This site on the CRISPR-associated endonuclease Cas2 from a Candidatus Aenigmatarchaeota archaeon poses a problem of mixed chemistry. Its largely helical surface sets hydrophobic side chains among acidic and basic ones, so a binder has to cover the greasy patches without stranding the charges beside them. Our binder is a 120-residue nanobody. All structures and binding outcomes here come from computation, and none has been measured.

Target sequence: MEFIMVFDIPREKGSVQRQVSRLLAKTGAKQIQRSVWKSRELQELIDISSFIRKSGGDARILEERFVF

Starting nanobody: EVQLVESGGGLVQPGGSLRLSCAASGFTISGRKVAWFRQAPGKEREFVAESPRPSLRLYGASVVGRFTMSRDDSKNTVYLQMNSLRAEDTAVYYCAARKYPYSYGDLGYWGQGTLVTVSS

Backbone model:
């Protein structure tokens, strides 16, 4: 089962963006778009999304489903 | 009894350093997210740093590059090394831990805080 994290980090918080990008790459997550990443590792995405929210950003985790 | 007890706060000059410690008792930090928060007078509590596991440390934008968090799960203790301190770092610093080993949940355990004052 794959999960998708969608996030938004304020532009002035570039250090938060760099930490998120580095972590996502190291966890083997696949980037779909600039702020949209896919991974099977739900707990990792939860920890990253929590970090983003605590840092003034926003994040959501969605379950990937095939439509027809 | 579950406790988190911070220590190491004090008065320091701008540009100086302090190291905070947080001793946990009544539970083990192993397998749990641990974190540091701070609250300056008249402000909301601000995220400082967190460590979901020993190999991972994440920092708030205001402290990244200056503060280093570590944890020693075998000693049930969390640390915060604060370098290049500034007046705006003046706050009560709180240690926190996630109550359950893995969950969506909030940090359920909190310490009483230790005061850090940065002034000339």
């Amino acid at each position: 089962m794959e999960f998708i994290m969608v996030f938004d980090i304020p532009r002035e918080k570039g250090s938060v963006q760099r930490q998120v990008s580095r972590l996502l790459a190291k966890t083997g997550a696949k980037q779909i778009q600039r702020s949209v990443w896919k991974s099977r590792e739900l707990q990792e995405l939860i920890d990253i999304s929590s970090f983003i929210r605590k840092s003034g950003g926003d994040a959501r985790i969605l379950e990937e489903r095939f439509v027809f | 009894e579950v406790q988190l007890v911070e220590s190491g706060g004090g008065l320091v000059q701008p540009g100086g350093s302090l190291r905070l410690s947080c001793a946990a008792s009544g539970f083990t930090i192993s397998g749990r997210k641990v974190a540091w928060f701070r609250q300056a007078p008249g402000k909301e509590r601000e995220f400082v740093a967190e460590s979901p596991r020993p190999s991972l440390r994440l920092y708030g934008a205001s402290v990244v590059g200056r503060f280093t968090m570590s944890r020693d799960d075998s000693k049930n203790t969390v640390y915060l090394q604060m370098n290049s301190l500034r007046a705006e770092d003046t706050a009560v610093y709180y240690c926190a831990a996630r109550k359950y080993p893995y969950s969506y949940g909030d940090l359920g355990y909190w310490g009483q805080g230790t005061l850090v004052t940065v002034s000339s």

Numbering runs sequentially along each chain and follows no antibody scheme. Replacements are always in the binder. At the start, its Lys33 and Arg98 form salt bridges with target Asp47, its Glu50 with target Lys54, and its Arg53 with target Glu44. Framework Phe37 and Phe47 lie against target Lys54, with Phe47 also reaching target Phe51.

## Candidate 1

Introduced together, proline 52 to alanine and leucine 56 to proline give a predicted affinity that is severely compromised. These CDR2 residues originally rest on target Asp47 and Leu23, respectively, and the variant has no reliable pose. Moving a proline may reshape the loop, though neither replacement can be blamed individually.

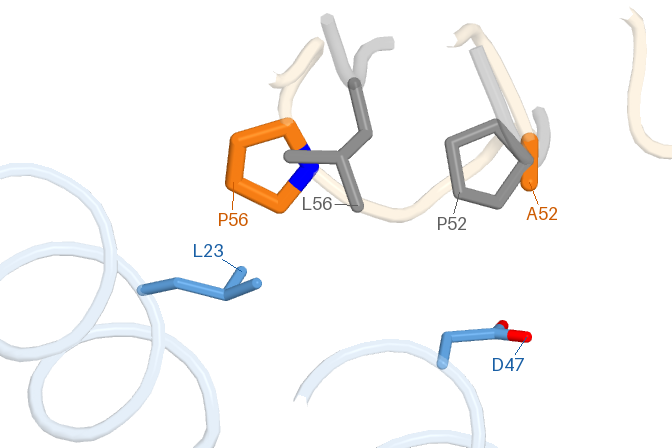
Proline 52 to alanine and leucine 56 to proline are overlaid on the earlier pose near target Leu23 and Asp47, with old side chains gray, new ones orange and target residues blue. Only one of the repeated predictions is pictured each time, with dashes for its possible hydrogen bonds; a bond that most other predictions lack is treated as absent in the text.

## Candidate 2

Leucine 58 to threonine with arginine 98 to alanine seems to diminish predicted affinity sharply. Leu58 in CDR2 covers target Leu23 and Phe51, while Arg98 in CDR3 pairs with target Asp47. The variant gives up both hydrophobic bulk and a charge, and cannot be placed with confidence.

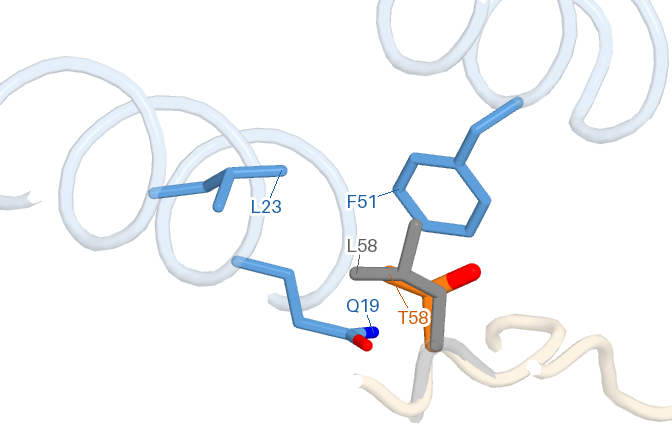
Leucine 58 to threonine is overlaid on the earlier pose beside target Gln19, Leu23 and Phe51.

## Candidate 3

Versus the best design so far, the variant with leucine 58 to phenylalanine and arginine 98 to glycine is probably a much weaker binder. No dependable pose emerges. Phenylalanine is hydrophobic but may fit poorly between target Leu23 and Phe51, and glycine could loosen CDR3.

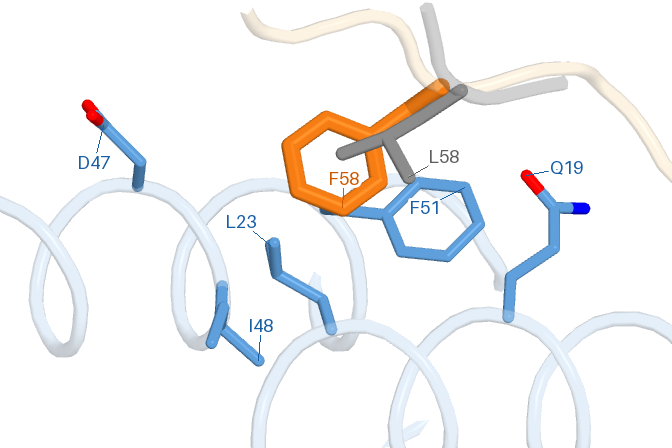
Leucine 58 to phenylalanine is shown with target Leu23 and Phe51.

## Candidate 4

In this binder, proline 52 to leucine reduces predicted binding. Leucine lies against target Asp47 just as proline does. Binder Ser55 gains a backbone hydrogen bond to target Lys26, which binder Leu56 now also meets, but framework Phe37 leaves target Lys54. That trade may be unfavorable in this background, and the starting design stays.

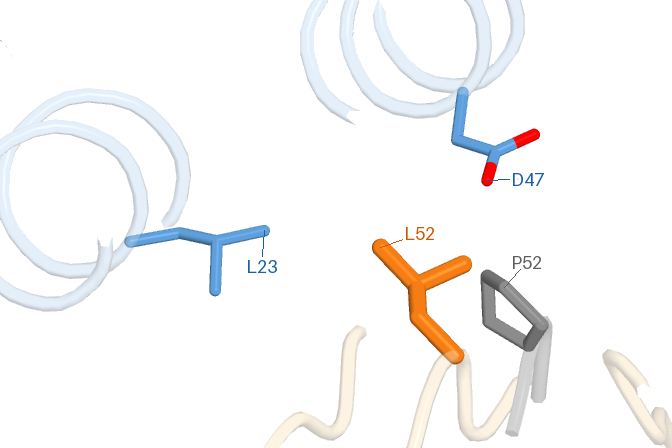
Proline 52 to leucine is shown with target Leu23 and Asp47.

## Candidate 5

The upshot of arginine 98 to glutamine, tyrosine 102 to asparagine and leucine 107 to tyrosine is improved predicted binding. In CDR3, position 98 gives up its salt bridge to target Asp47 and position 102 its glancing contact with target Gln43. Tyr107 now brushes target Lys54, and binder Tyr104 settles against target Gln43. The bridge appears dispensable here, though no single replacement can take the credit. All three are carried forward.

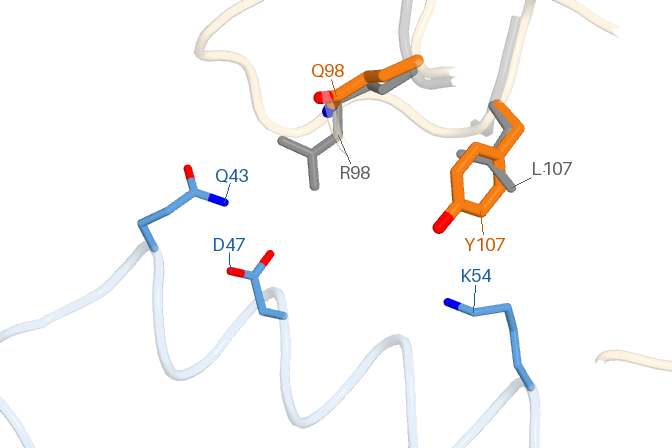
Arginine 98 to glutamine and leucine 107 to tyrosine are shown with target Gln43, Asp47 and Lys54.

## Candidate 6

If you change glutamate 50 to valine, leucine 58 to histidine and tyrosine 59 to tryptophan, predicted binding goes down steeply. These positions supply the salt bridge to target Lys54, the cover for target Leu23 and Phe51, and a backbone hydrogen bond to target Gln19. The variant's position is uncertain, perhaps because so much of CDR2 changes at once.

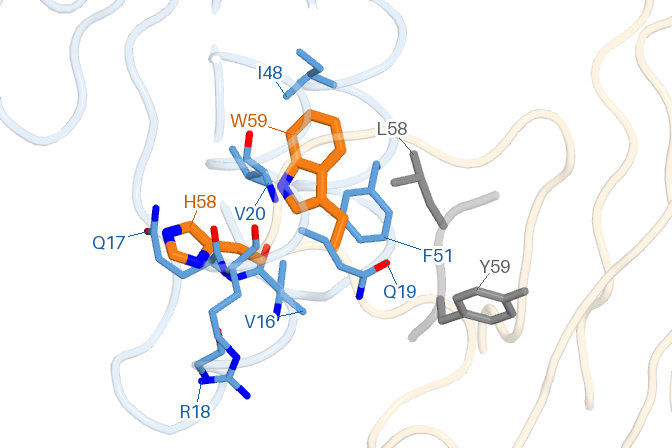
Tyrosine 59 to tryptophan and leucine 58 to histidine are overlaid on the earlier pose near target Gln19 and Phe51.

## Candidate 7

Arginine 53 to leucine and tyrosine 104 to phenylalanine give a badly compromised computed affinity. Binder Arg53 by now bridges target Glu44 and Asp47, and Tyr104 lies on target Gln43 and Ile46. No convincing pose remains. Losing the charge looks more drastic than losing a hydroxyl, but the effects are not separated.

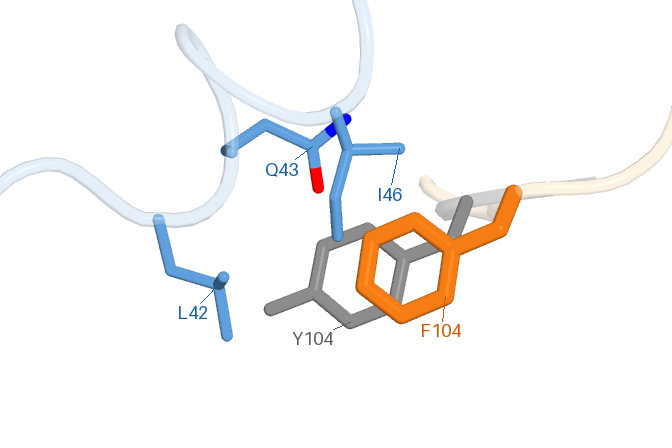
Tyrosine 104 to phenylalanine is shown with target Leu42, Gln43 and Ile46.

## Candidate 8

Combining proline 52 to leucine, leucine 58 to phenylalanine and tyrosine 104 to serine seems to diminish modelled affinity greatly. The old residues meet target Asp47, the Leu23 and Phe51 patch, and Gln43 and Ile46, respectively. The variant finds no trustworthy pose, possibly because it crowds one hydrophobic patch while uncovering another.

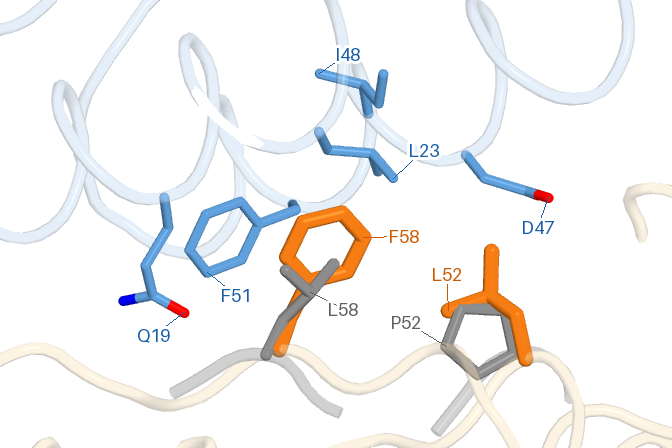
Leucine 58 to phenylalanine and proline 52 to leucine are shown with target Leu23, Asp47 and Phe51.

## Candidate 9

With glutamate 50 to glycine and leucine 56 to glutamine, the variant is predicted to be far weaker than the best design so far. Glycine cannot pair with target Lys54, and glutamine is a polar substitute for the leucine on target Leu23. Either could explain the lack of a reliable pose.

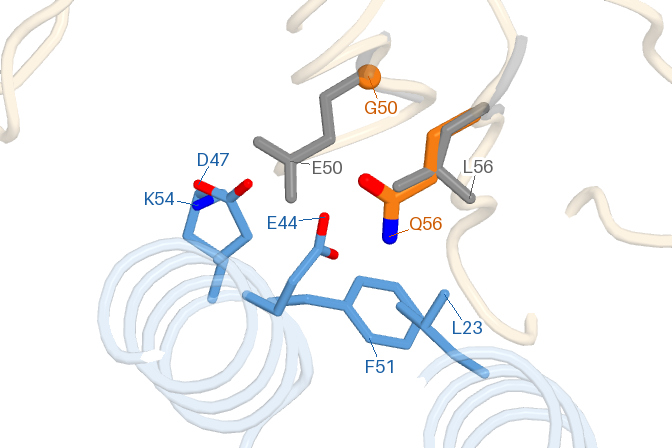
Glutamate 50 to glycine and leucine 56 to glutamine are overlaid on the earlier pose near target Leu23 and Lys54.

## Candidate 10

Together, leucine 56 to arginine, leucine 58 to phenylalanine and tyrosine 59 to threonine greatly reduce computed binding. Both leucines on target Leu23 go, along with the tyrosine whose backbone bonds to target Gln19, and the complex becomes uncertain. Arginine may also be unwelcome so near target Lys26.

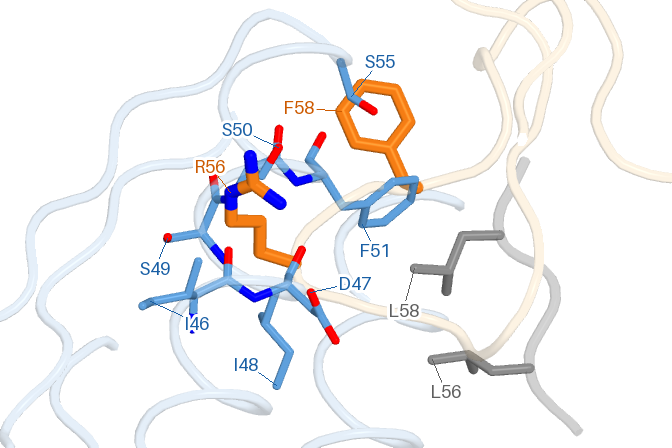
Leucine 58 to phenylalanine and leucine 56 to arginine are overlaid on the earlier pose, with target Ile46, Asp47 and Phe51 drawn.

## Candidate 11

For arginine 53 to asparagine with leucine 58 to isoleucine, the bottom line is much poorer predicted binding. Neutral asparagine cannot keep the salt bridges to target Glu44 and Asp47, and isoleucine presents a different shape to target Leu23 and Phe51. There is no dependable pose to tell us which matters more.

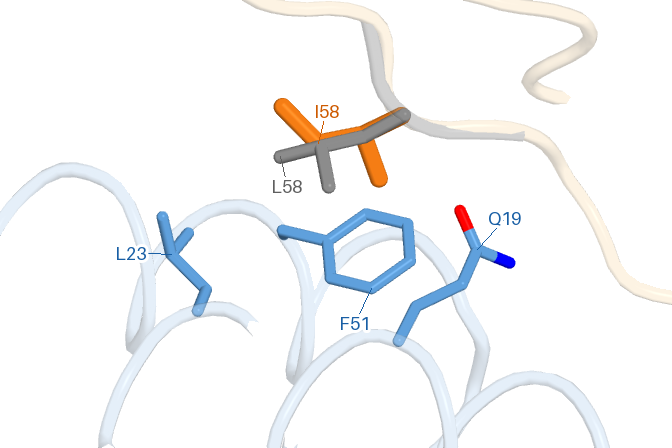
Leucine 58 to isoleucine is overlaid on the earlier pose beside target Gln19, Leu23 and Phe51.

## Candidate 12

Change leucine 56 to proline and tyrosine 104 to phenylalanine, and expected binding goes down heavily, with no credible pose. Proline constrains the backbone where leucine meets target Leu23, and phenylalanine removes the hydroxyl from the ring on target Gln43 and Ile46. Neither is tested alone.

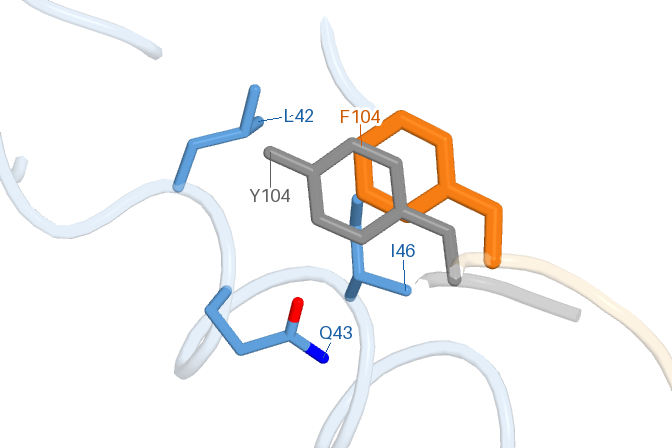
Tyrosine 104 to phenylalanine is overlaid on the earlier pose beside target Leu42, Gln43 and Ile46.

## Candidate 13

Introduced into the binder, proline 52 to leucine and serine 103 to valine give an improved predicted affinity, and both are kept. Leu52 still rests on target Asp47, and Val103, like the serine, only grazes target Gln43. Binder Lys33 no longer sits close to the like charge of target Lys54, which may help, although binder Arg53 loses its bridge to target Asp47. Since Leu52 alone hurts in candidate 4, either the valine or the earlier CDR3 replacements probably make the difference.

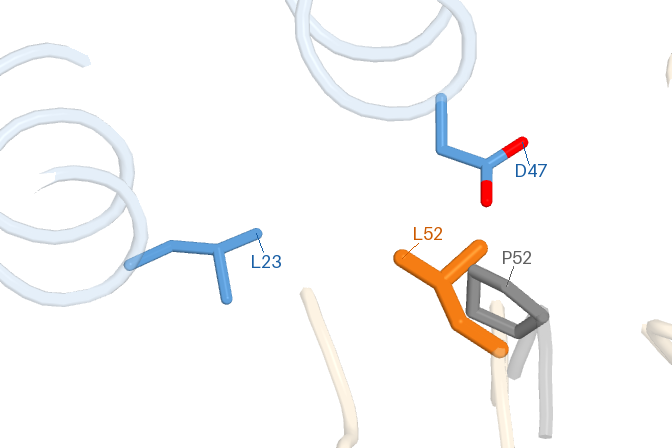
Proline 52 to leucine is shown with target Leu23 and Asp47.

## Candidate 14

Lysine 33 to arginine, tyrosine 59 to lysine and tyrosine 104 to tryptophan seem to cut predicted affinity drastically. Lys33 in CDR1 pairs with target Asp47, and the Tyr59 backbone bonds to target Gln19. Arginine keeps the charge and tryptophan the aromatic character, but both are bulkier, which may contribute to the absence of a secure pose.

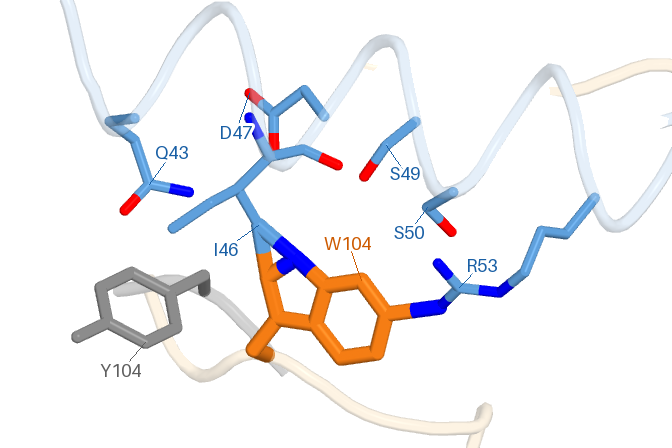
Tyrosine 104 to tryptophan is shown with target Gln43, Ile46 and Arg53.

## Candidate 15

Versus the best design so far, the leucine 56 to isoleucine variant is probably the stronger binder in the model. Isoleucine keeps the contact with target Leu23 and adds one with target Lys26. Its branching may place hydrophobic surface better against the lysine's aliphatic stem. This replacement is carried forward.

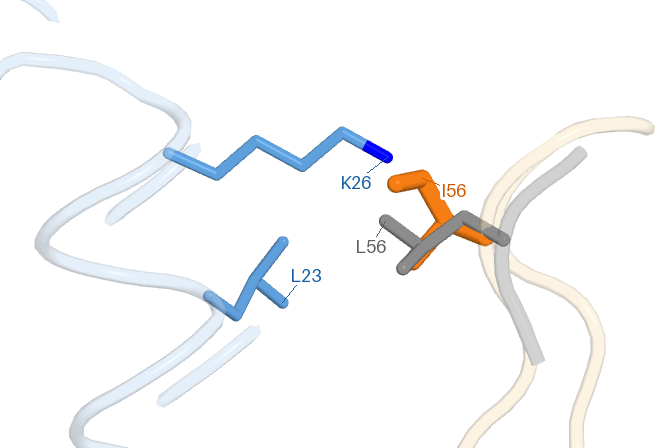
Leucine 56 to isoleucine is shown with target Leu23 and Lys26.

## Candidate 16

In this binder, leucine 52 to histidine, serine 55 to threonine and aspartate 106 to proline sharply reduce predicted binding. His52 only skims target Asp47, where leucine sits snugly, and position 55 still just brushes target Lys26. Pro106 removes a negative charge near target Asp47, but any relief may be outweighed by poorer packing or a distorted CDR3.

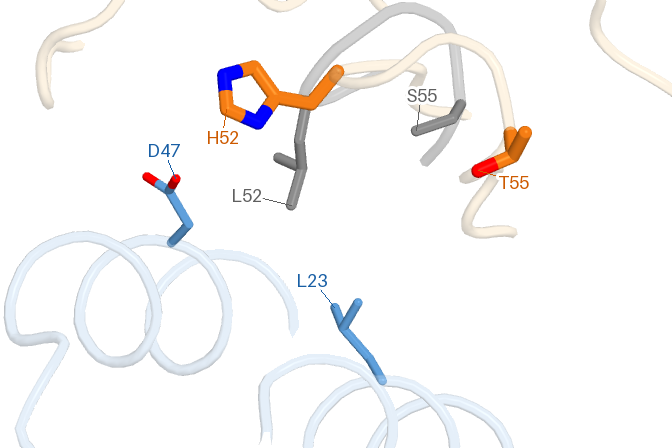
Leucine 52 to histidine and serine 55 to threonine are shown with target Leu23 and Asp47.

## Candidate 17

The verdict on leucine 52 to asparagine with tyrosine 104 to isoleucine is far poorer computed binding. Asn52 hardly reaches target Asp47. Position 104, where tyrosine now lies against target Arg53, meets target Ile46 instead, and binder Ile56 loses target Lys26. The loss may reflect looser packing in both loops.

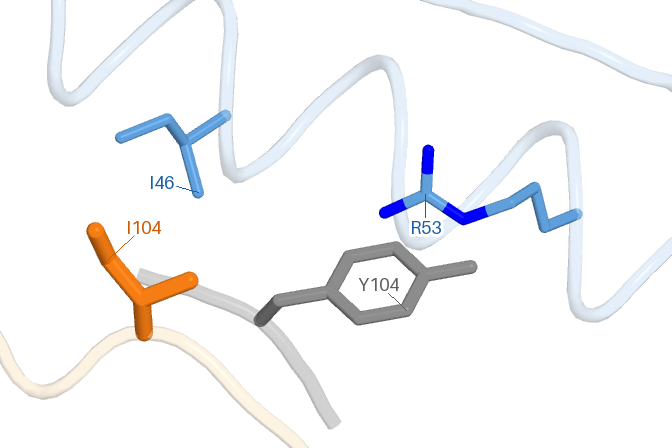
Tyrosine 104 to isoleucine is shown with target Ile46 and Arg53.

## Candidate 18

If you change leucine 52 to arginine, predicted binding falls a long way. Arginine does form a salt bridge with target Asp47, while binder Ser55 gains a backbone hydrogen bond to target Lys26 and binder Tyr104 meets target Leu42. However, binder Lys33 again approaches target Lys54, and framework Ala61 leaves target Lys13. The new bridge may cost more in repulsion and fit than it returns.

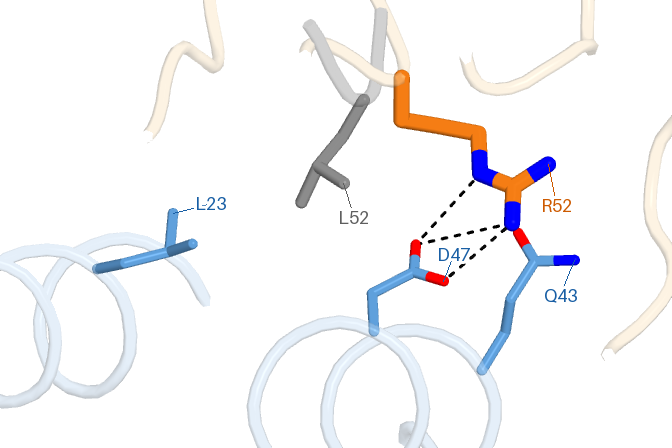
Leucine 52 to arginine is shown with target Leu23, Gln43 and Asp47.

## Candidate 19

On its own, leucine 58 to isoleucine gives a severely compromised predicted affinity, and no reliable pose survives. Isoleucine matches leucine in size and greasiness, so the patch formed by target Leu23 and Phe51 appears to discriminate by shape. The same swap that helps at position 56 hurts here.

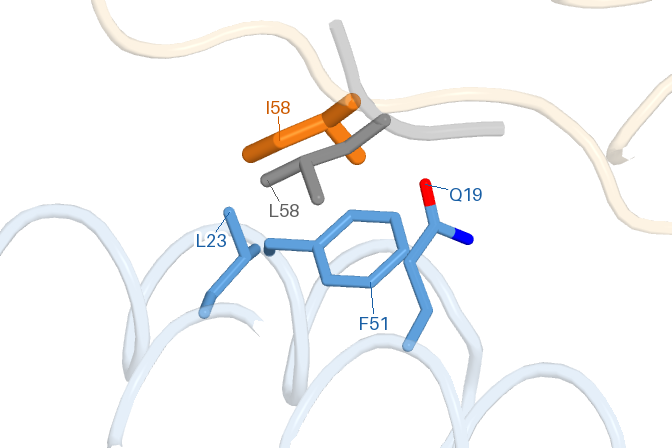
Leucine 58 to isoleucine is shown with target Gln19, Leu23 and Phe51.

## What this target asks of a binder

The best design overall is candidate 15, predicted to bind far better than the start and with a confidently modelled interface. It carries the replacements Leu52, Ile56, Gln98, Asn102, Val103 and Tyr107.

Final nanobody: EVQLVESGGGLVQPGGSLRLSCAASGFTISGRKVAWFRQAPGKEREFVAESLRPSIRLYGASVVGRFTMSRDDSKNTVYLQMNSLRAEDTAVYYCAAQKYPNVYGDYGYWGQGTLVTVSS

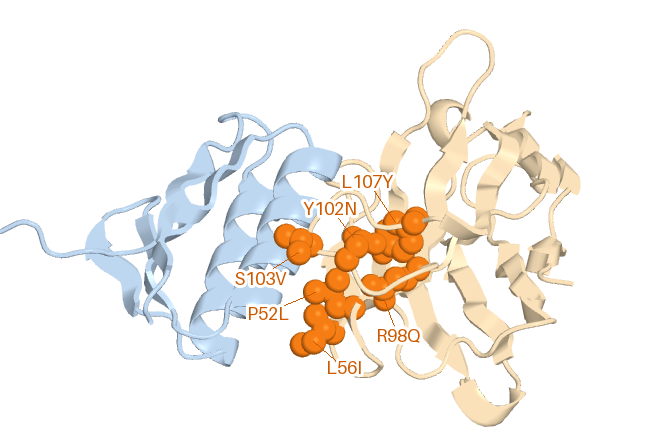
The whole final complex is shown with the target pale blue, the binder pale orange and side chains that differ from the start as orange spheres.

The predictions favor closely fitted aliphatic side chains in CDR2: leucine at 58 on target Leu23 and Phe51, isoleucine at 56 on target Leu23 and Lys26, and, alongside the revised CDR3, leucine at 52 on target Asp47. Around them, binder Lys33, Glu50 and Arg53 supply opposite charges to target Asp47, Lys54 and Glu44. The framework phenylalanines cover target Phe51 and Lys54, the binder's Tyr59 backbone bonds to target Gln19, and its Val103 and Tyr104 lie on target Ile46 and Arg53. The case for keeping binder residues 33, 50, 53, 59 and 104 rests only on combined replacements.

The predictions argue most directly against isoleucine at 58 and arginine at 52, and more tentatively against proline or polar residues at 56 and polar ones at 52. An extra salt bridge to target Asp47 is no guarantee of better predicted binding, and preserving the fit of CDR2 looks the safer priority.